Substitutions in a Minibinder Against a GIY-YIG Domain-Containing Protein

The target is a GIY-YIG domain-containing protein from Bacteria candidate phyla.

Target sequence: MKALIYILQFKKSGRFYVGSTTNLERRIRQHKRKHTATTNRFGDFDVVFTQEIESLERARWAEMKIKSWKRRDFIEKIIKDDKISFLEE

Starting minibinder sequence: SFRGILRGALQMVKQNYRELADAERRVKSPEIKAELRALRKEARRLIAIAERLLASNASDEEMNAAIDALLELINDANDFLDGPVRADLQ

Modelled complex:
């Protein structure tokens, strides 16, 4: 089953949120309804990055790896490059 | 594997739990302390679920639901530690 990695940027704070899902539209609706603690806390956002991933398993793995870095500059590079480089071969 | 991802996310939440406990001792604001306690309580709950699933023949669906919850907590904890907690401690 195909999935996506996505990155949100909160309009007020500029902070990033990394997520993965098999249904981006549904997940975005959940975020807009503030059904996640982070979006409830930080308010309005833009979707600044998406990338299709071959499977939910791989998307979850990638999400976890990105979050483990705790590095804003690595997230900024993904957005600038419009790709997650460690997923290439 | 989902099992490998679950183990990884579990370790990250355990690290978050320690960071939240340390932050709770250091912050001054009662509101920030209360939120740290709530995050620690949720972390403890998710740790117990993840450990139970890892000790069993949990389905991919069960493991993925736990992974999703753990990754969401990691987002919230990291954001709270780097935002409100950091501001309170400066």
């Amino acid at each position: 089953m195909k999935a996506l990695i996505y990155i949100l940027q909160f309009k007020k704070s500029g902070r990033f949120y990394v997520g993965s899902t098999t249904n981006l539209e549904r997940r975005i609706r959940q975020h807009k309804r503030k059904h996640t603690a982070t979006t409830n806390r930080f308010g309005d956002f833009d979707v600044v990055f998406t990338q299709e991933i071959e499977s939910l398993e791989r998307a979850r793995w990638a999400e976890m790896k990105i979050k483990s870095w705790k590095r804003r500059d690595f997230i900024e590079k993904i957005i600038k490059d419009d790709k997650i480089s460690f997923l290439e071969e | 594997s989902f099992r490998g991802i679950l183990r990884g996310a579990l370790q990250m939440v355990k690290q978050n739990y320690r960071e939240l406990a340390d932050a709770e001792r250091r912050v001054k604001s009662p509101e920030i302390k209360a939120e740290l306690r709530a995050l620690r309580k949720e972390a403890r709950r998710l740790i117990a679920i993840a450990e139970r699933l890892l000790a069993s023949n949990a389905s991919d669906e069960e493991m993925n639901a736990a992974i999703d919850a753990l990754l969401e907590l990691i987002n919230d904890a990291n954001d709270f530690l780097d935002g409100p907690v950091r501001a309170d401690l400066q």

Every structure and every binding effect described here was computed rather than measured, and any of them could be wrong.

The first mutant carried glutamine in place of Ile5. This residue sat in the binder's first helix, where its side chain lay against Glu57, Arg60, Trp61 and Met64 of the target. The effect of the substitution on predicted binding, judged against the template (the best design so far, here the starting one), was a reduction. Gln5 formed a hydrogen bond to the backbone of the target's Glu57 and stayed against that residue, but the contacts with Arg60, Trp61 and Met64 were gone. A likely reason is that a polar side chain was a poor replacement for a greasy one beside Trp61 and Met64. The template was unchanged.

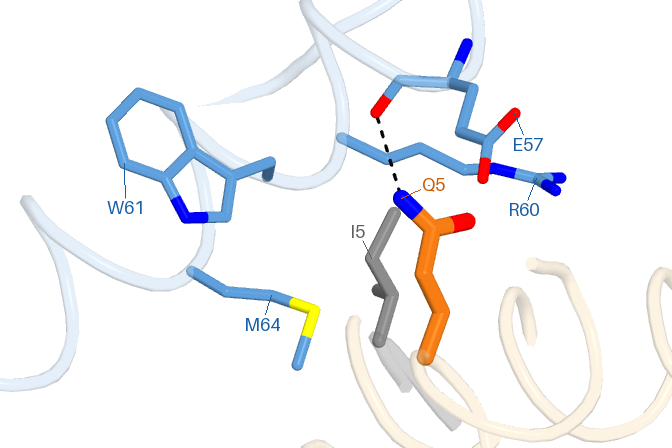
Close-up of glutamine in place of Ile5, with the old side chain in gray, the new one in orange, and target residues Glu57, Arg60, Trp61 and Met64 in blue. Only one of the repeated predictions is pictured each time, with dashes for its possible hydrogen bonds; the text follows the consensus of the predictions, so the two can differ.

The next mutant had tyrosine in place of Phe2, near the start of the first helix. Phe2 rested against the target's Glu57 and also made a hydrogen bond to it through its own backbone. Target engagement was predicted to be comparable to that of the template. Tyr2 kept both of those contacts, and its side chain added a hydrogen bond to the backbone of Glu57. The extra bond brought no predicted gain, perhaps because the two aromatic side chains otherwise did much the same job. The starting design remained the template.

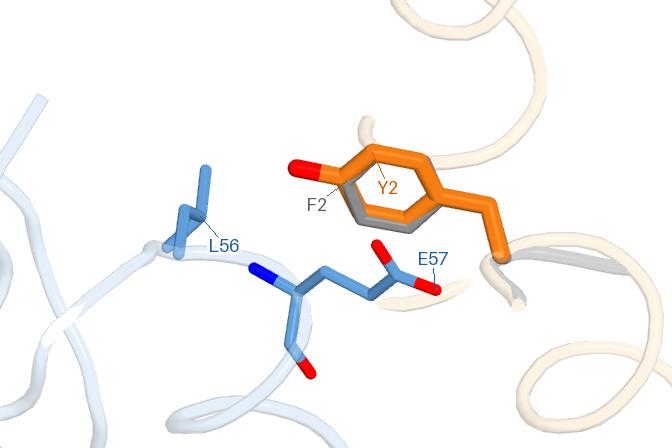
Close-up of tyrosine in place of Phe2, near target residues Leu56 and Glu57.

Two substitutions were then made together: isoleucine in place of Phe2, and glutamate in place of Asn78. Phe2 made the Glu57 contacts already described, while Asn78, in the third helix, lay against the target's Lys70. With both changes, the predicted affinity of the binder for the target fell. Ile2 had only a faint contact with Glu57, and Glu78 was only marginally in reach of Lys67 and Lys70. Nearby, Asn75 gained hydrogen bonds to Tyr17 and Lys67, but Ile5 lost its contact with Trp61. The smaller, non-aromatic side chain at position 2 may have weakened that end of the interface, although the pair cannot be separated. The template stayed as it was.

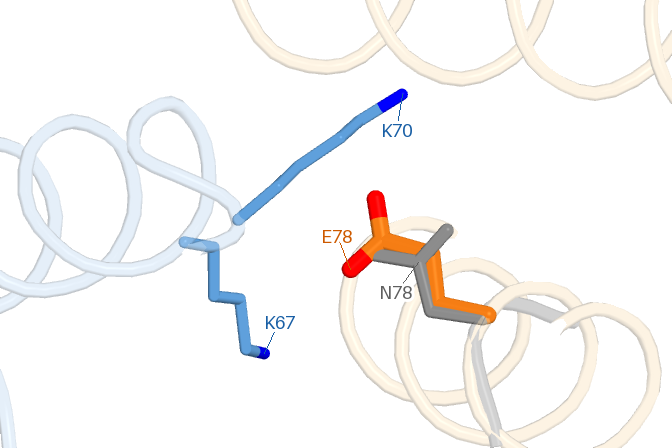
Close-up of glutamate in place of Asn78, made together with isoleucine in place of Phe2, near target residues Lys67 and Lys70.

Glycine in place of Glu35 came next. Glu35, in the second helix, formed a salt bridge with Arg41 of the target. Against the target, this mutant was predicted to perform on par with the template. Gly35 has no side chain to offer and made no lasting contact, so the salt bridge disappeared. The likely inference is that this charge pair contributed little to the predicted binding, and a salt bridge seen in a model is not necessarily one that matters. The template did not change.

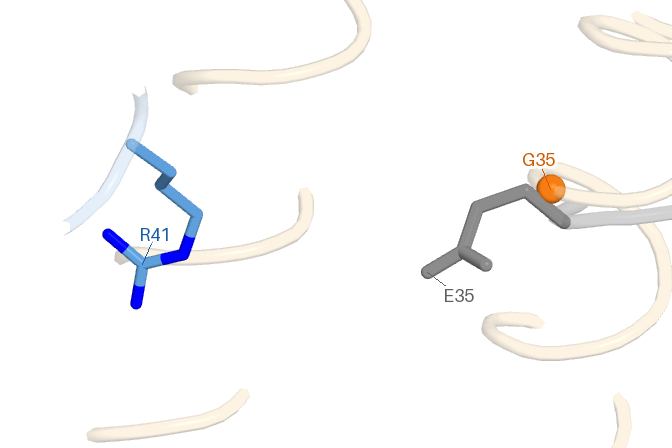
Close-up of glycine in place of Glu35, near target residue Arg41.

Another mutant had lysine in place of Arg26, a first-helix residue with no lasting contact to the target. The effect on predicted binding, judged against the template, was neutral. Lys26 likewise made no lasting contact. Both side chains are positively charged, and neither met the target, so there was little reason to expect a difference. The template was kept.

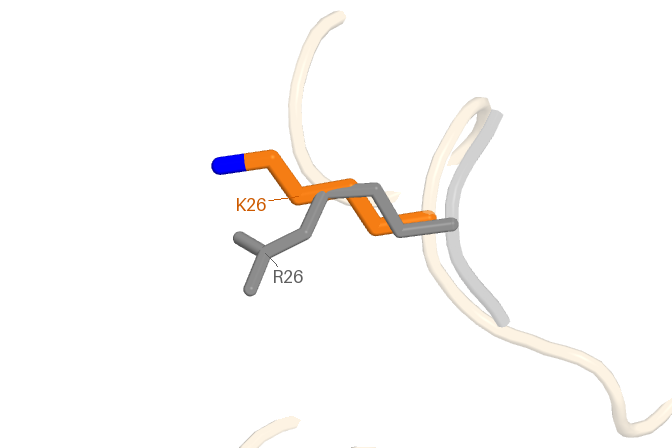
Close-up of lysine in place of Arg26, a position with no target residue close enough to be drawn.

Next came a pair: aspartate in place of Asn16, and glutamate in place of Leu71. Asn16, in the first helix, only grazed the target's Lys70. Leu71, in the third helix, was far more involved: its side chain lay against Glu63 and Met64, and its backbone made a hydrogen bond to Lys67. Target engagement was predicted to be greatly reduced relative to the template. The model gave no reliable placement for this mutant, so its contacts could not be compared. One plausible reason is that a negative charge at position 71 was unwelcome beside Met64 and the like-charged Glu63, but the two substitutions were not tested apart. The template remained the starting design.

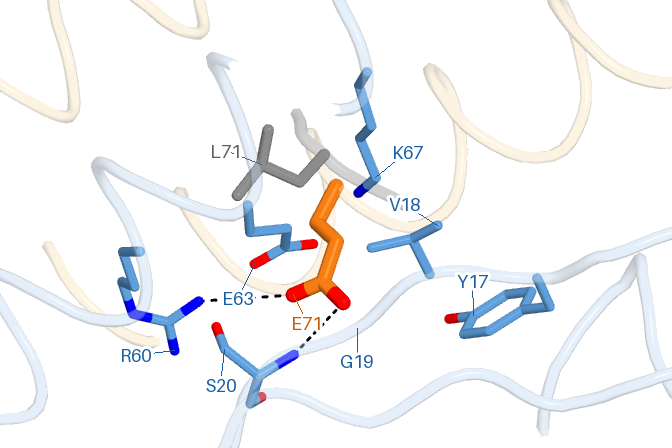
Close-up of glutamate in place of Leu71, made together with aspartate in place of Asn16, with target residues including Arg60, Glu63 and Lys67.

A further pair put tyrosine in place of Ser1 and tryptophan in place of Asp68. Ser1, in the loop before the first helix, made a backbone hydrogen bond to the target's Glu57. Asp68, in the third helix, lay against Arg60 and formed a salt bridge with it. With these substitutions, the predicted affinity of the binder for the target fell sharply. Again no dependable arrangement of the complex emerged. Replacing the small, negatively charged Asp68 with a large, uncharged tryptophan removed a natural partner for Arg60, which may have contributed, though the pair hides which change mattered more. The template was retained.

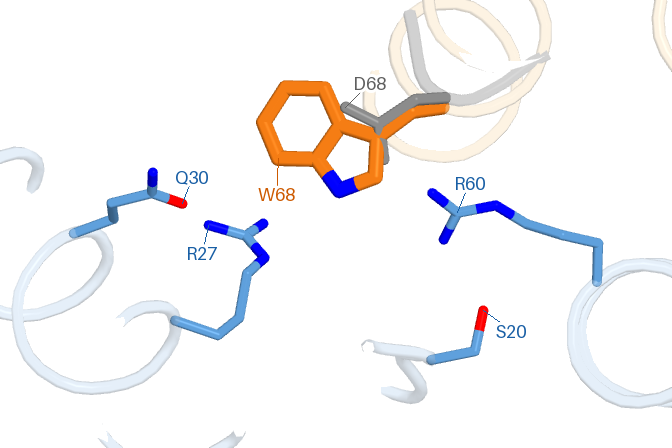
Close-up of tryptophan in place of Asp68, made together with tyrosine in place of Ser1, near target residues Ser20, Arg27, Gln30 and Arg60.

The following mutant carried aspartate in place of Asn64, at the start of the third helix's contact surface. Asn64 made a hydrogen bond to the target's Arg60. Against the target, the mutant was predicted to perform better than the template. Asp64 formed a salt bridge with Arg60 and also lay against Leu56, while Asn75 gained a hydrogen bond to Tyr17. The likely reason is charge: aspartate is close to asparagine in size, but its negative charge suits a positively charged arginine. Because this substitution was made alone, the predicted gain can be assigned to it. The mutant became the new template.

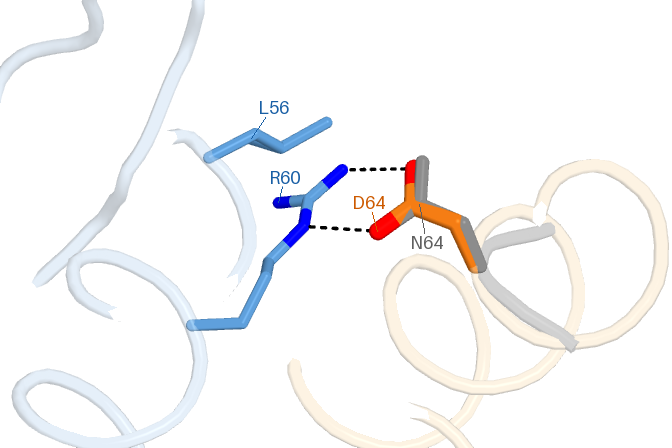
Close-up of aspartate in place of Asn64, near target residues Leu56 and Arg60.

From this template, tryptophan was placed in place of Asp64 and leucine in place of Asn75. Asp64 made the contacts just described. Asn75, further along the third helix, lay against Tyr17 and formed hydrogen bonds to that residue and to the backbone of Val18. The effect of the pair on predicted binding, judged against the template, was a large reduction. No trustworthy pose was available to show the new contacts. Both substitutions removed polar groups that had partners on the target, and the tryptophan also removed the charge facing Arg60. Either loss could have contributed. The template still carried Asp64 and Asn75.

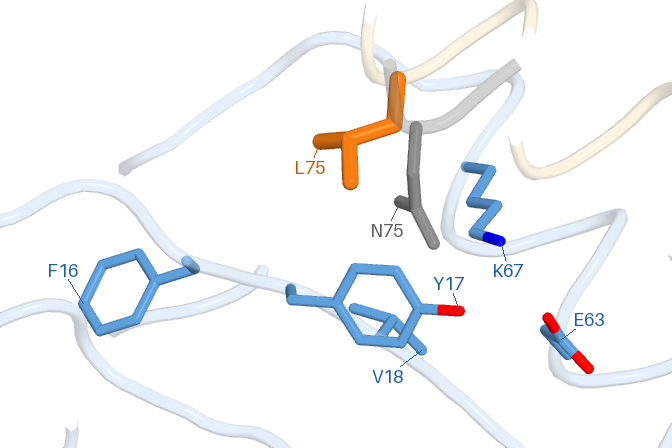
Close-up of leucine in place of Asn75, made together with tryptophan in place of Asp64, near target residues Phe16, Tyr17, Val18, Glu63 and Lys67.

Two third-helix positions were changed in the next mutant: histidine in place of Asn75, and aspartate in place of Asn78. Asn75 had its contacts with Tyr17 and Val18, while Asn78 now only skimmed Lys67 and Lys70. Target engagement was predicted to be improved relative to the template. His75 kept its place against Tyr17 but lost the hydrogen bonds, and Asp78 formed a salt bridge with Lys70. Leu71 also gained contact with Lys67. An aromatic ring beside Tyr17 and a negative charge beside Lys70 both make chemical sense, but the pair left their shares unresolved. This mutant became the new template.

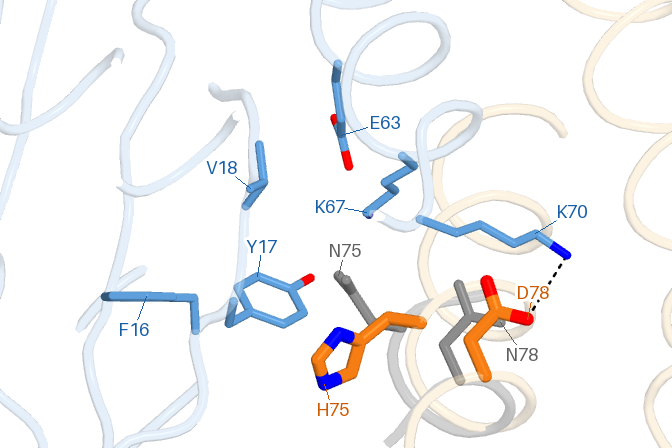
Close-up of histidine in place of Asn75 and aspartate in place of Asn78, with target residues including Tyr17, Lys67 and Lys70.

Arginine in place of Glu35 was then combined with glutamate in place of His75. In this template Glu35 lay against the target's Ala37, and His75 lay against Tyr17. With the two substitutions, the predicted affinity of the binder for the target fell. Arg35 placed a positive charge near the target's Arg41, an arrangement expected to be repulsive. Glu75 lay against both Tyr17 and Lys67, so its contacts alone do not explain the drop. The like charges at position 35 are a reasonable suspect, but not an isolated one. The template was unchanged.

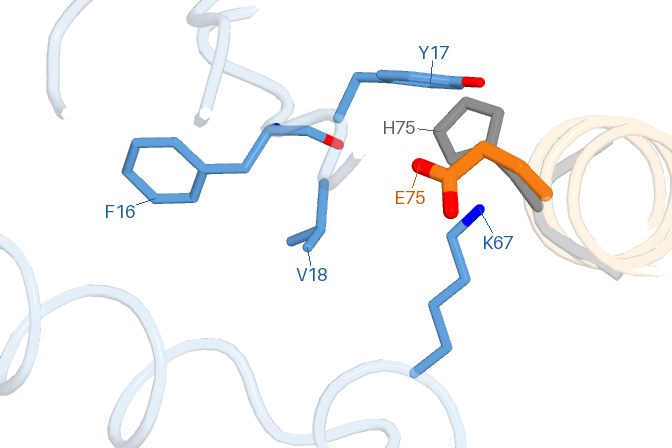
Close-up of glutamate in place of His75, made together with arginine in place of Glu35, near target residues Phe16, Tyr17, Val18 and Lys67.

Position 71 was revisited with asparagine in place of Leu71. The leucine lay against Glu63, Met64 and Lys67, with its backbone hydrogen bond to Lys67. Against the target, this mutant was predicted to perform worse than the template. Asn71 gained a hydrogen bond to Glu63 and still touched Glu63 and Lys67, but it lost Met64 and the backbone bond. The likely reason is that a polar side chain could not replace leucine's nonpolar contact with Met64. The template kept Leu71.

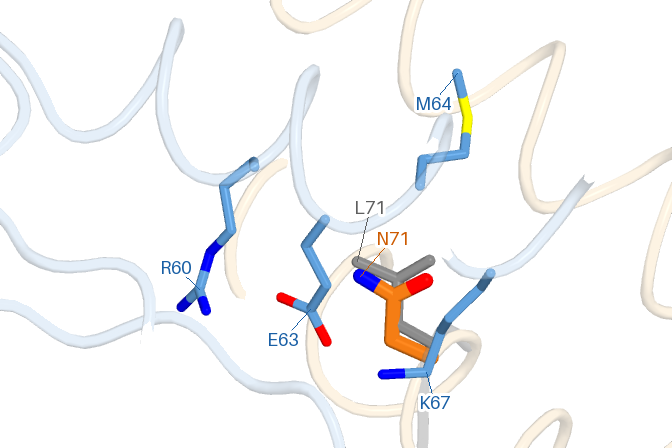
Close-up of asparagine in place of Leu71, near target residues Arg60, Glu63, Met64 and Lys67.

Asparagine in place of Asp78 was tested alone, with His75 still present. Asp78 lay against Lys70 and formed a salt bridge with it. The effect on predicted binding, judged against the template, was neutral. Asn78 lost the salt bridge and had only slight contact with Lys67 and Lys70. Phe80 also lost its contact with Thr38. The charge pair with Lys70 therefore seemed to add little by itself, which hints that His75 mattered more in the earlier pair. The template retained Asp78.

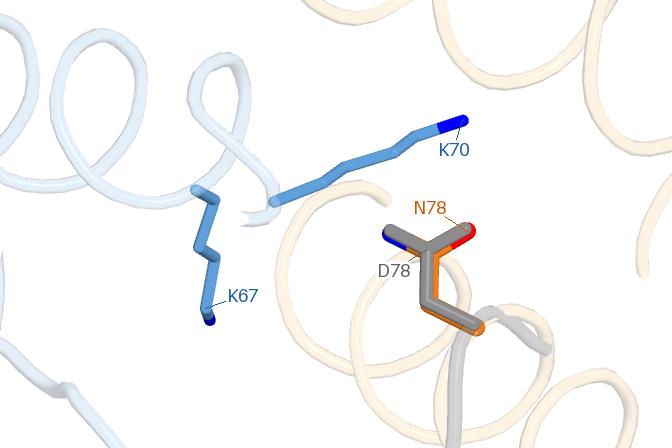
Close-up of asparagine in place of Asp78, near target residues Lys67 and Lys70.

The next mutant had phenylalanine in place of Ala9, a first-helix residue that just reached Met64. Target engagement was predicted to be greatly reduced relative to the template. Phe9 lay against Glu63 and Met64, yet Ile5 lost Met64, Asp64 lost Leu56, and Asp68 lost its close packing against Arg60. The larger side chain probably crowded a tight spot, disturbing more than it added. The template kept Ala9.

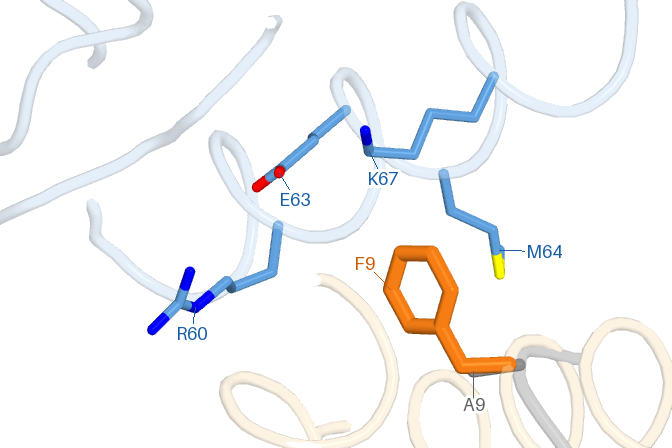
Close-up of phenylalanine in place of Ala9, near target residues Arg60, Glu63, Met64 and Lys67.

Two more third-helix substitutions were paired: valine in place of Ile67, and asparagine in place of Asp76. Ile67 lay against Arg60, while Asp76 made only a glancing contact with Thr38. With both changes, the predicted affinity of the binder for the target stayed where it was. Val67 still lay against Arg60, and Asn76 had no lasting contact. Valine is only slightly smaller than isoleucine and equally nonpolar, which fits the result. Phe80 again lost Thr38, without a predicted penalty. The template did not change.

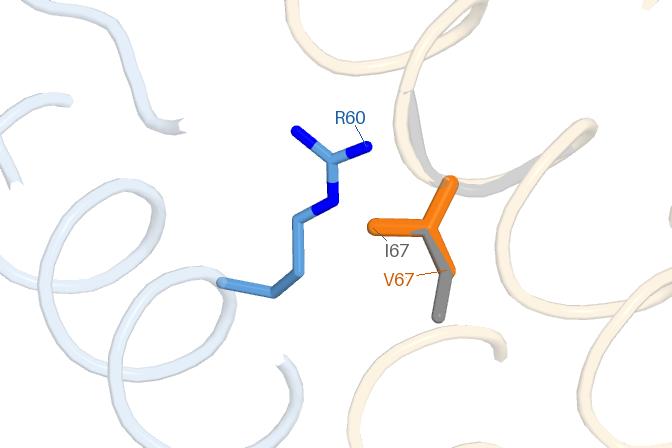
Close-up of valine in place of Ile67, made together with asparagine in place of Asp76, near target residue Arg60.

Finally, tyrosine in place of Phe2 was combined with asparagine in place of His75. Phe2 lay against Glu57, and His75 against Tyr17. Against the target, the pair was predicted to perform worse than the template. Tyr2 gained hydrogen bonds with Glu57, and Asn75 gained one to the backbone of Val18, but Leu71 lost Lys67 and Asp78 lost its packing against Lys70. Since tyrosine at position 2 had been neutral in the starting design, the return to asparagine is the likelier cause, though this pair does not prove it. The template was retained.

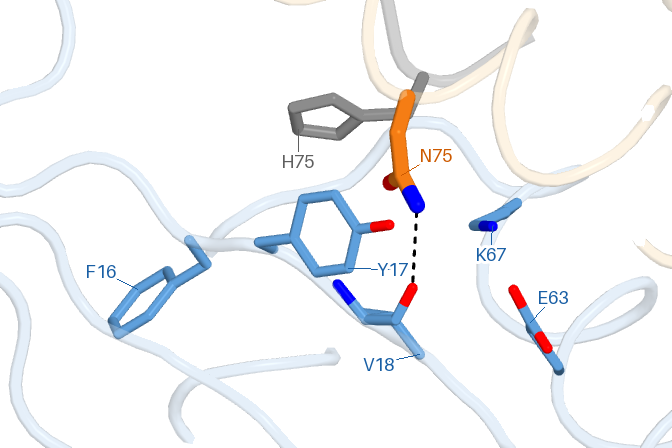
Close-up of asparagine in place of His75, made together with tyrosine in place of Phe2, with target residues including Tyr17, Val18 and Lys67.

The overall best design was therefore the template carrying Asp64, His75 and Asp78. It was predicted to bind far better than the starting design.

Final minibinder sequence: SFRGILRGALQMVKQNYRELADAERRVKSPEIKAELRALRKEARRLIAIAERLLASNASDEEMDAAIDALLELIHDADDFLDGPVRADLQ

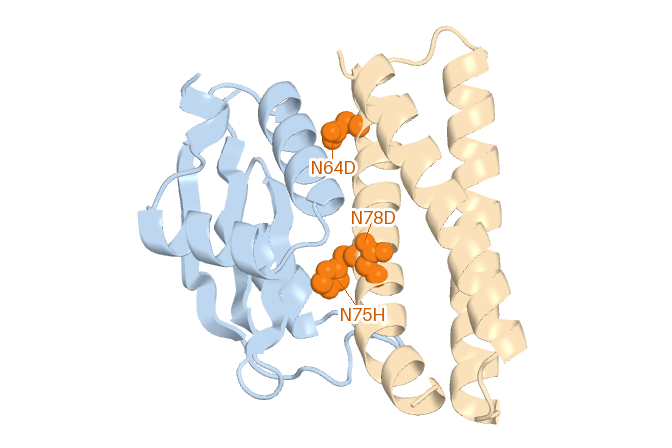
The whole final complex, with the target in pale blue, the binder in pale orange, and the side chains that differ from the starting design as orange spheres.

Taken together, the predictions favor a binder whose first and third helices carry the interface. Position 5 calls for a nonpolar side chain against Trp61 and Met64, and position 71 for leucine against Met64; polar replacements at either were predicted to weaken binding. Position 9 should stay small. An aromatic residue suits position 2, where phenylalanine and tyrosine looked equivalent in the starting design, while isoleucine was tried only in a weaker pair.

Arg60 favors a negative charge at position 64, the clearest single gain. Asp68 offers it another, and large aromatic replacements at either position appeared only in pairs that fared much worse. At position 75, histidine against Tyr17 is favored over asparagine, glutamate or leucine, with the caution that each comparison involved a second substitution. Position 78 tolerates aspartate or asparagine, and position 67 appears to accept valine or isoleucine.

The target's positive patch also meets Glu72 at Arg27 and Lys34, and Asp79 and Asp82 at Arg15. These contacts were never tested by substitution, so keeping them is prudent rather than proven. Glu35 seemed dispensable in the starting design, but a positive charge there is best avoided near Arg41. The broader lesson is to match charge at the arginines, keep greasy contacts greasy, and not to count every added hydrogen bond or salt bridge as a gain.